The target was 2-amino-4-hydroxy-6-hydroxymethyldihydropteridine pyrophosphokinase, from Bacteroidales.

Target sequence: MKYYLNIGTNLGDRHSNLMRAIALLSAGTGGCQVSSIVQSRAWGFDSPHDFLNVGVALTTSKTARQVLDWIHGIEAQLGSPCHRDAAGHYIDRLVDIDIVYIEQDTATHGRHSRWQQVTIDEPGLTVPHPHLMERPFFLTPLRQLRPATFES

Starting nanobody, numbered sequentially along the chain: EVQLVESGGGLVQPGGSLRLSCAASGRTEGIVLMAWFRQAPGQEREFVAGISLEEGKPLYADSVRGRFTNSRDNSKNTLYLQMNSLRAEDTAVYYCAAFKLVRDEDTGVYVFRVYWGQGTLVTVSS

Backbone model:
């Protein structure tokens, strides 16, 4: 299946966090497509607290549950327990990786590719992402990756 | 296209040191990150250390922070990994990887491609 992911970060070295997350995803799949970085600002100033988001498209034979477990492993590796706040509490994840959209090629023998949107509604796993259409930092990167079945 | 050659692996006792090298050649323009990964038997390949070529900033997995030092020779397009205070759990095949950002001219979409070396075995054993 083709998975459309979104990586968000607002803590630490944000570009470095995105680069490491993309590298881990690429290493697990042999490569991926990436969108432009989208910045969300709370008050119009460039700030270390502003979110950066990037879209990633990749193809894998993993199920959506396996991909979710895999991206949780990546988040954990990047946001190690060695990172603590001033009170000694573990910092939450340095990146958040979401499954935003899924497509599957249903082509039959000798036919052109026939892409189909995949819908999943399971505990802790909803695809397309339930807030996709209302969050520009999900929607803009997804459109740049040009899914075959999305808004076409 | 991009060719990566690792060297410096071997057998070492716990607490010992090794230095790995990765020489990049071929079409190296567009490489944005070079990194070391490792794979122990029965495990998935994991990130160890990397350097962003645009910023030159070293990146480390928490399991190796403070023990491993990543560096680059600017004149030879060579990535180094200095591994100190080695432990049995560091035993793995170590792979060099180069990450290239390429724009697909037909779609305008960017592709993040990975190129791998052949790997070099590091064994930490008493």
């Amino acid at each position: 299946m083709k998975y459309y992911l979104n990586i968000g970060t607002n803590l630490g070295d944000r570009h470095s966090n995105l680069m490491r997350a993309i590298a881990l995803l690429s290493a697990g799949t042999g490569g991926c497509q990436v969108s432009s970085i989208v910045q969300s600002r709370a008050w119009g100033f460039d700030s270390p607290h502003d979110f950066l988001n990037v879209g990633v498209a990749l193809t894998t034979s993993k199920t959506a549950r396996q991909v979710l477990d895999w991206i949780h492993g990546i988040e954990a590796q990047l946001g190690s327990p060695c990172h603590r706040d001033a009170a000694g509490h573990y910092i939450d994840r340095l990146v958040d990786i979401d499954i935003v959209y899924i497509e599957q090629d249903t082509a039959t023998h000798g036919r052109h590719s026939r892409w189909q949107q995949v819908t999943i509604d399971e505990p802790g796993l909803t695809v397309p992402h339930p807030h996709l259409m209302e969050r520009p930092f999900f929607l803009t990167p997804l459109r740049q990756l040009r899914p075959a079945t999305f808004e076409s | 296209e991009v060719q990566l050659v690792e060297s410096g692996g071997g057998l070492v006792q716990p607490g010992g040191s090794l230095r790995l090298s990765c020489a990049a050649s071929g079409r190296t323009e567009g490489i944005v990150l070079m990194a070391w990964f490792r794979q122990a038997p029965g495990q998935e390949r994991e990130f160890v250390a990397g350097i962003s070529l645009e910023e030159g900033k070293p990146l480390y997995a928490d399991s190796v922070r403070g023990r491993f030092t990543n560096s680059r020779d600017n004149s030879k397009n060579t990535l180094y990994l200095q591994m100190n205070s080695l432990r049995a759990e560091d035993t793995a095949v170590y792979y060099c990887a180069a990450f290239k950002l390429v724009r697909d001219e037909d779609t305008g979409v960017y592709v993040f491609r990975v190129y791998w070396g052949q790997g070099t075995l590091v064994t930490v054993s008493s």

Every binding outcome here was computed from predicted structures, and nothing was measured.

## Candidate 1: CDR1 and CDR3

For p.Val32Phe/p.Leu33Gly/p.Tyr110Asp/p.Val111Asp, predicted binding to the target was lower. Both CDR1 positions gave up their packing against target Met19. In CDR3, Asp111 gained a hydrogen bond to target Gln33, but position 110 lost its backbone pairing with target Val34. The pose shifted too, and no single mutation could be blamed.

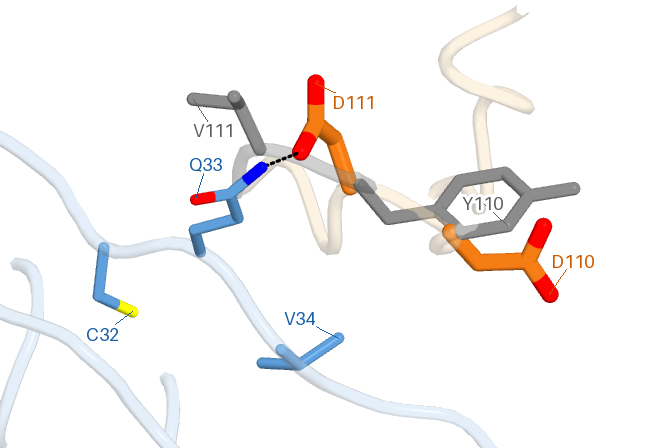
Here are p.Tyr110Asp/p.Val111Asp by target Cys32, Gln33 and Val34, with old side chains gray, new ones orange and target residues blue. Here and below, any dashes link polar atoms that lie close in one sampled model; the description keeps to bonds found in a majority of the models.

## Candidate 2: Position 101

Should p.Leu101Phe be made, the prediction went, recognition of the target would deteriorate. This CDR3 leucine had only grazed target Val34. The ring packed against it, but binder Val109 lost target Gln33, so perhaps the bulk disturbed the loop.

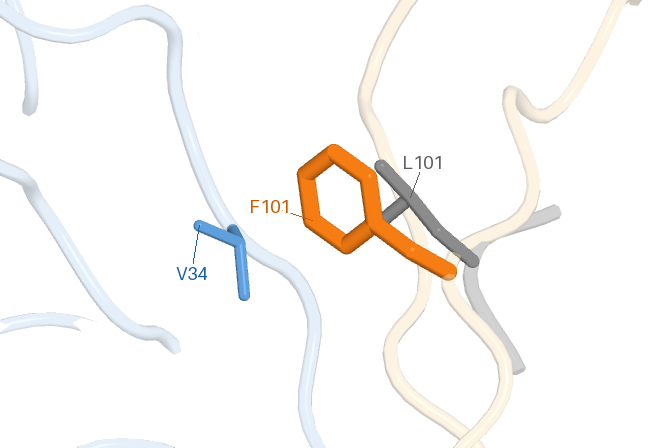
This is p.Leu101Phe beside target Val34.

## Candidate 3: Position 59

The p.Leu59Lys change hurt predicted binding badly. In CDR2, leucine had rested against target Arg20; lysine lay against target Asp13 instead. The nanobody shifted, and its framework residues Phe37 and Phe47 lost their original partners. Repulsion between lysine and arginine was a plausible cause.

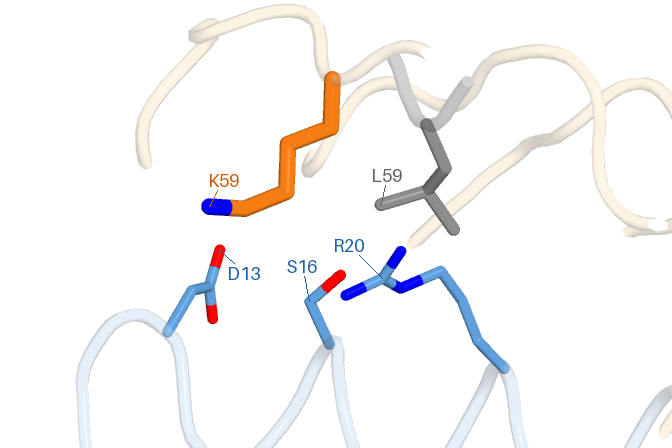
We see p.Leu59Lys with target Asp13, Ser16 and Arg20.

## Candidate 4: Positions 55 and 99

Basically, p.Glu55Asp/p.Phe99Leu pushed predicted binding sharply downward. Binder Glu55 had sat near the like-charged target Asp13, and binder Phe99 had covered target Ala23 and Ser26. The variant could not be placed reliably, leaving no new contacts to interpret.

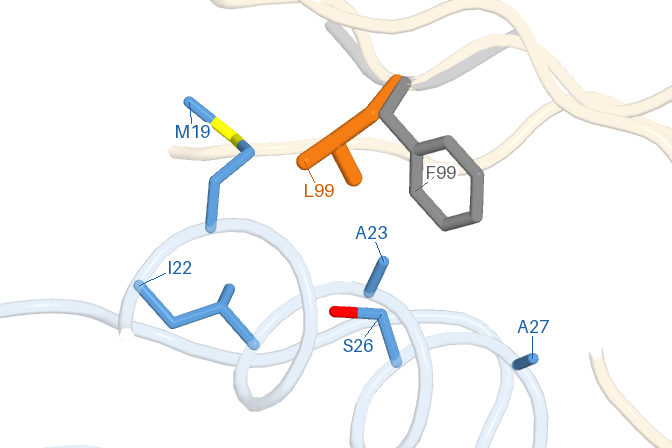
Overlaid on the earlier pose, p.Phe99Leu appears with target Ala23 and Ser26.

## Candidate 5: Position 109

For the p.Val109Ile variant, the modelled interface bound better. This CDR3 residue kept its packing against target Gln33 and Arg146 and also reached target Leu145. One extra carbon apparently improved the hydrophobic fit, and this candidate replaced the starting design as the running best.

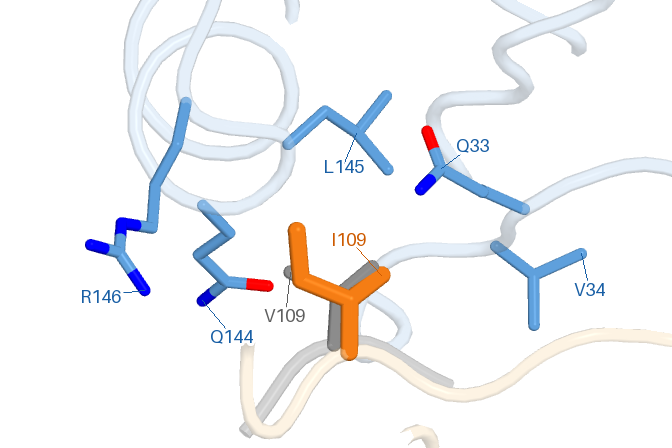
Here is p.Val109Ile near target Gln33, Leu145 and Arg146.

## Candidate 6: Two phenylalanines

For p.Phe99Leu/p.Phe112Ile, computed binding was lower. Binder position 99 traded target Ala23 and Ser26 for Met19. Position 112 reached target Val34 and Ile37 but lost its backbone pairing with target Cys32. The pose moved, and CDR2 lost contacts with target Asp13 and Arg20, which may have outweighed the new packing.

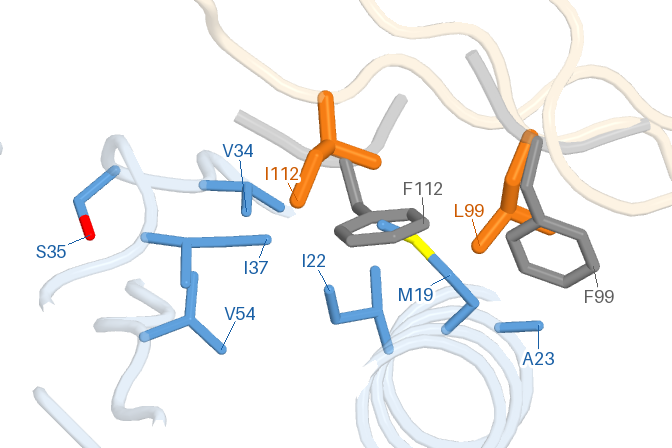
With the old binder laid onto the new pose, p.Phe99Leu/p.Phe112Ile appear by target Met19, Ile22 and Val34.

## Candidate 7: Positions 109 and 111

Should p.Ile109Met/p.Val111Thr be made, recognition was expected to deteriorate. Binder Met109 kept target Gln33 and Leu145 but lost Arg146, as did binder Thr107. Position 111 remained marginal. Flexible methionine may have fitted less snugly than branched isoleucine, though it was never tried alone.

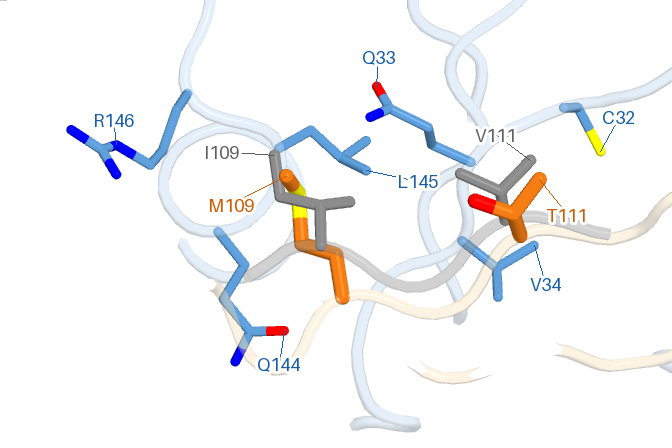
These are p.Ile109Met/p.Val111Thr with target Gln33, Leu145 and Arg146.

## Candidate 8: Position 52

The p.Ser52Glu change helped predicted binding and was carried forward. This CDR2 serine had made no lasting contact. Glutamate hydrogen-bonded to target Ser16 and packed against both it and Met19. Its length presumably let it reach that helix, outweighing some contacts lost elsewhere.

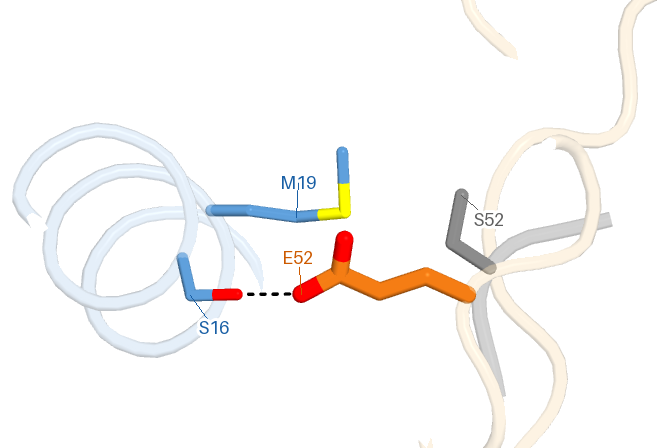
This is p.Ser52Glu beside target Ser16 and Met19.

## Candidate 9: Positions 58 and 114

Basically, p.Pro58Thr/p.Val114Pro pushed predicted binding upward. Binder position 58 had no stable partner before or after. In CDR3, Pro114 kept valine's contact with target Gly30 and added Ser26, suggesting that a compact ring suited the junction of helix and loop. Both mutations entered the running best, their contributions unresolved.

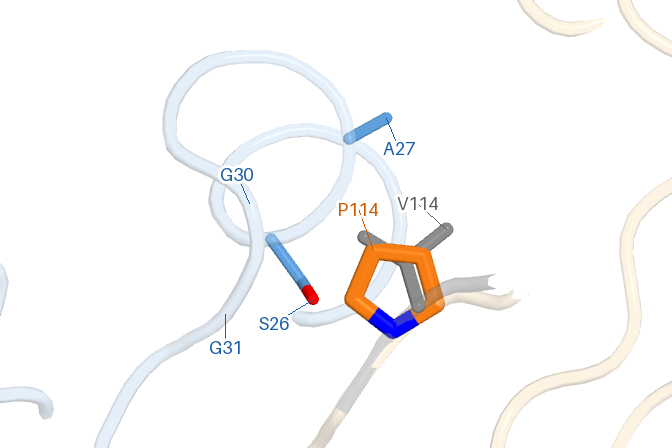
We see p.Val114Pro with target Ser26, Ala27, Gly30 and Gly31.

## Candidate 10: Position 33

For the p.Leu33Val variant, the interface was predicted to bind worse. Either CDR1 side chain packed against target Met19. Binder Lys57 stopped packing against target Asp13, but the contacts offered no clear explanation.

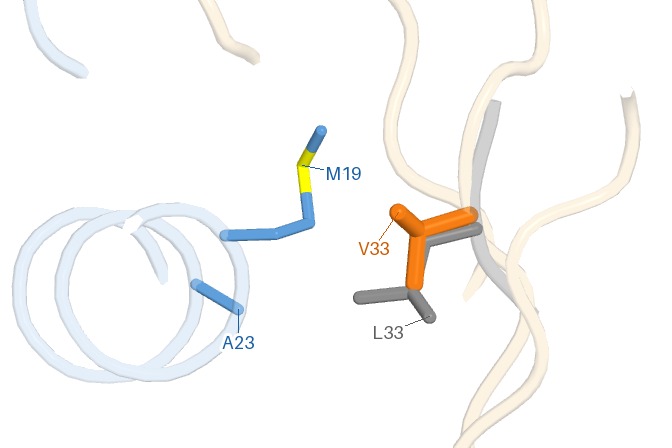
Here is p.Leu33Val near target Met19 and Ala23.

## Candidate 11: All three CDRs

For p.Leu33Met/p.Glu52Asp/p.Arg113Ser/p.Pro114Val, predicted binding was far lower. The shorter Asp52 lost the hydrogen bond to target Ser16, Val114 lost target Ser26, and Met33 met target Ala23 instead of Met19. Binder position 113 stayed peripheral, while CDR3 also let go of target Arg146. Several losses probably added up.

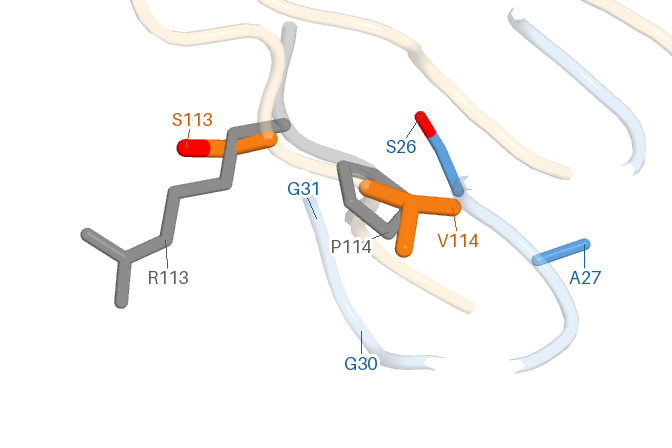
These are p.Arg113Ser/p.Pro114Val by target Ser26, Gly30 and Gly31.

## Candidate 12: Position 59 again

Should p.Leu59Glu be made, recognition was expected to continue essentially unaltered. Glutamate kept the packing against target Arg20 and added a salt bridge, whose benefit may have been spent on stripping water from the charges. This fitted the idea that lysine's positive charge had been the trouble earlier. The running best kept leucine.

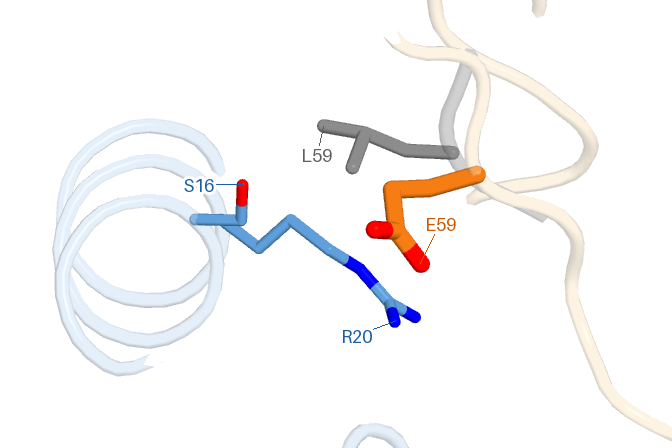
This is p.Leu59Glu beside target Ser16 and Arg20.

## Candidate 13: Across CDR3

The p.Phe99Arg/p.Ile109Leu/p.Phe112Ser/p.Pro114Asn change hurt predicted binding severely, and no trustworthy pose emerged. Three nonpolar side chains that had covered target Met19, Ile22, Ala23, Ser26 and Gly30 became polar or charged. That likely suited this largely nonpolar surface poorly.

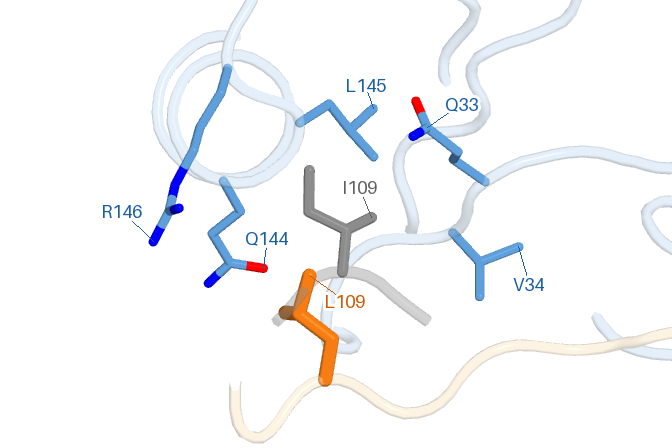
Overlaid on the earlier pose, p.Ile109Leu appears with target Gln33, Leu145 and Arg146.

## Candidate 14: Two valines

Basically, p.Leu33Val/p.Phe112Val pushed predicted binding nowhere, and the running best stood. Binder Val112 kept its backbone hydrogen bonds and its contact with target Ile22, exchanging target Met19 and Ala23 for Val34. Binder Val33 covered both vacated residues. Since p.Leu33Val alone had fared worse, the smaller residue at 112 seemed to compensate.

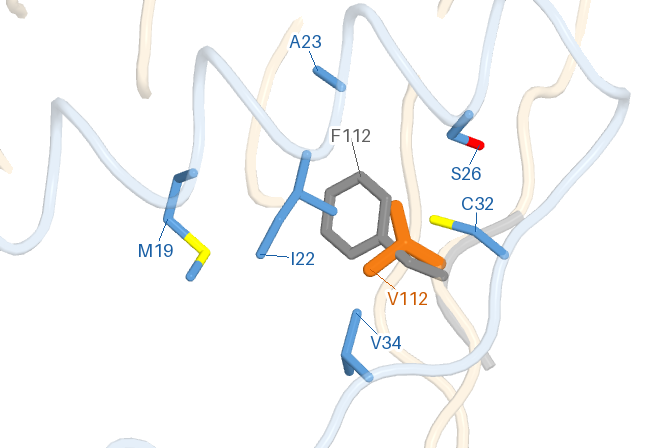
We see p.Phe112Val with target Met19, Ile22, Ala23 and Val34.

## Candidate 15: The valines with positions 99 and 113

For the p.Leu33Val/p.Phe99Ile/p.Phe112Val/p.Arg113Thr variant, the modelled interface bound better, and all four mutations were carried forward. Binder Ile99 kept target Ala23 but released Ser26, while Val112 nestled against target Ile22, Ser26, Cys32 and Val34. Binder Thr113 made little contact. In CDR2, Glu52 gained a salt bridge and Thr58 a backbone hydrogen bond, both with target Arg20.

Only the mutations at 99 and 113 distinguished this from the previous candidate. Together, they may have let the loops settle more closely around the helix.

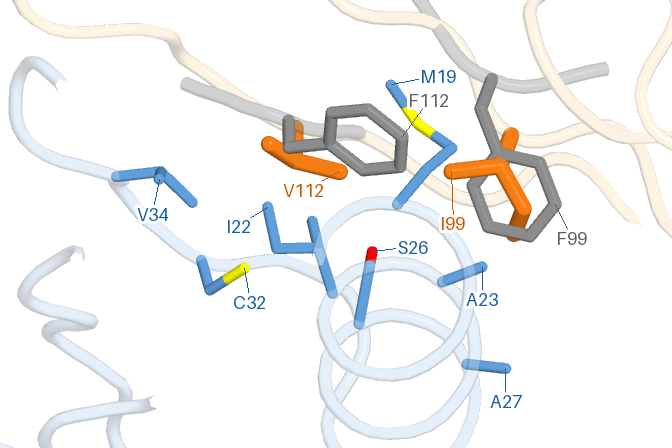
Here are p.Phe99Ile/p.Phe112Val near target Ile22, Ala23, Ser26 and Cys32.

## Candidate 16: Position 114

For p.Pro114Tyr, computed binding was far lower. Tyrosine made hydrogen bonds to target Ser26 and the backbone of Ala23 and Ala27, yet gave up proline's packing against target Gly30 and Gly31. The binder also lost Glu52's salt bridge, Val112's hydrogen bond to target Ser26 and Trp116's contact with target Ala27. The large ring probably disrupted a close fit.

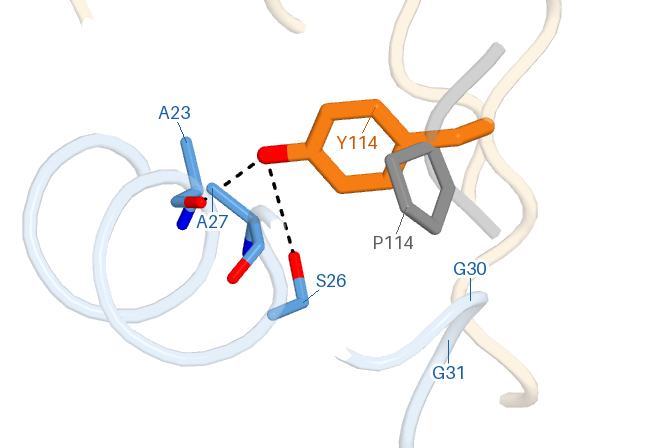
This is p.Pro114Tyr among target Ala23, Ser26, Ala27, Gly30 and Gly31.

## Candidate 17: CDR2 and CDR3

Should p.Glu52Phe/p.Ile109Thr/p.Val111Ile/p.Val112Ala be made, recognition was predicted to deteriorate. Binder Phe52 packed against target Met19 and Arg20 but lacked glutamate's polar bonds. Thr109 lost target Leu145 while hydrogen-bonding to target Gln33, which binder Ile111 now also reached. Ala112 kept the binder's backbone bonds there but none of valine's packing. Any of these losses could have mattered.

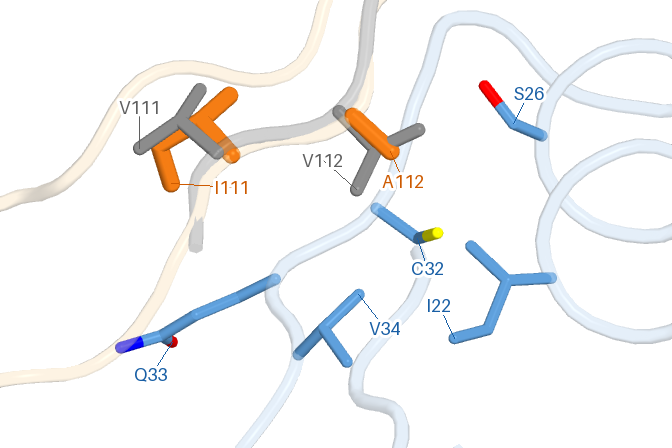
These are p.Val111Ile/p.Val112Ala with target Ile22, Cys32, Gln33 and Val34.

## What the predictions favored

The overall best was candidate 15, predicted to bind far better than the start. It carried p.Leu33Val/p.Ser52Glu/p.Pro58Thr/p.Phe99Ile/p.Val109Ile/p.Phe112Val/p.Arg113Thr/p.Val114Pro.

Final sequence: EVQLVESGGGLVQPGGSLRLSCAASGRTEGIVVMAWFRQAPGQEREFVAGIELEEGKTLYADSVRGRFTNSRDNSKNTLYLQMNSLRAEDTAVYYCAAIKLVRDEDTGIYVVTPYWGQGTLVTVSS

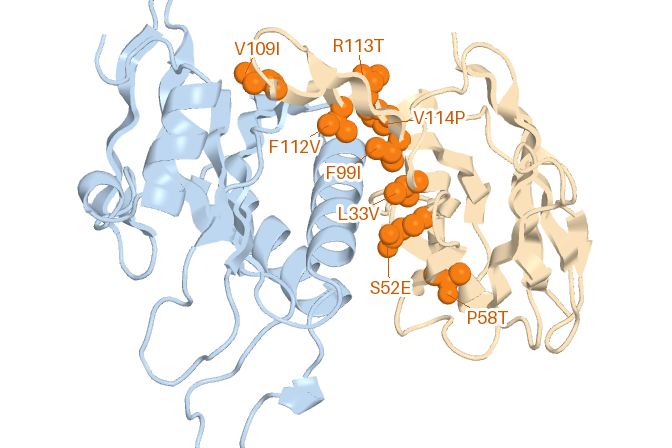
The whole complex shows the target in pale blue, the binder in pale orange and the changed side chains as orange spheres.

The predictions favored nonpolar cover for the target helix from Met19 to Ala27, supplied by binder positions 32, 33, 99, 101, 112 and 114 and framework Phe37, Phe47 and Trp116. Beside it, the binder's backbone at 110 and 112 paired with the target strand at Val34 and Cys32. Compact, branched residues at 33, 99 and 112 worked in combination, alongside Thr113. Elsewhere on the binder, the preferences were isoleucine at 109, proline at 114, leucine or glutamate at 59, and a glutamate at 52 long enough to reach target Ser16 and Arg20.

The predictions argued against lysine at 59, large aromatic rings at 101 or 114, shortening Leu33 on its own, and making several CDR3 packing residues polar at once. An added hydrogen bond or salt bridge did not guarantee better predicted binding, especially when the surrounding packing was lost.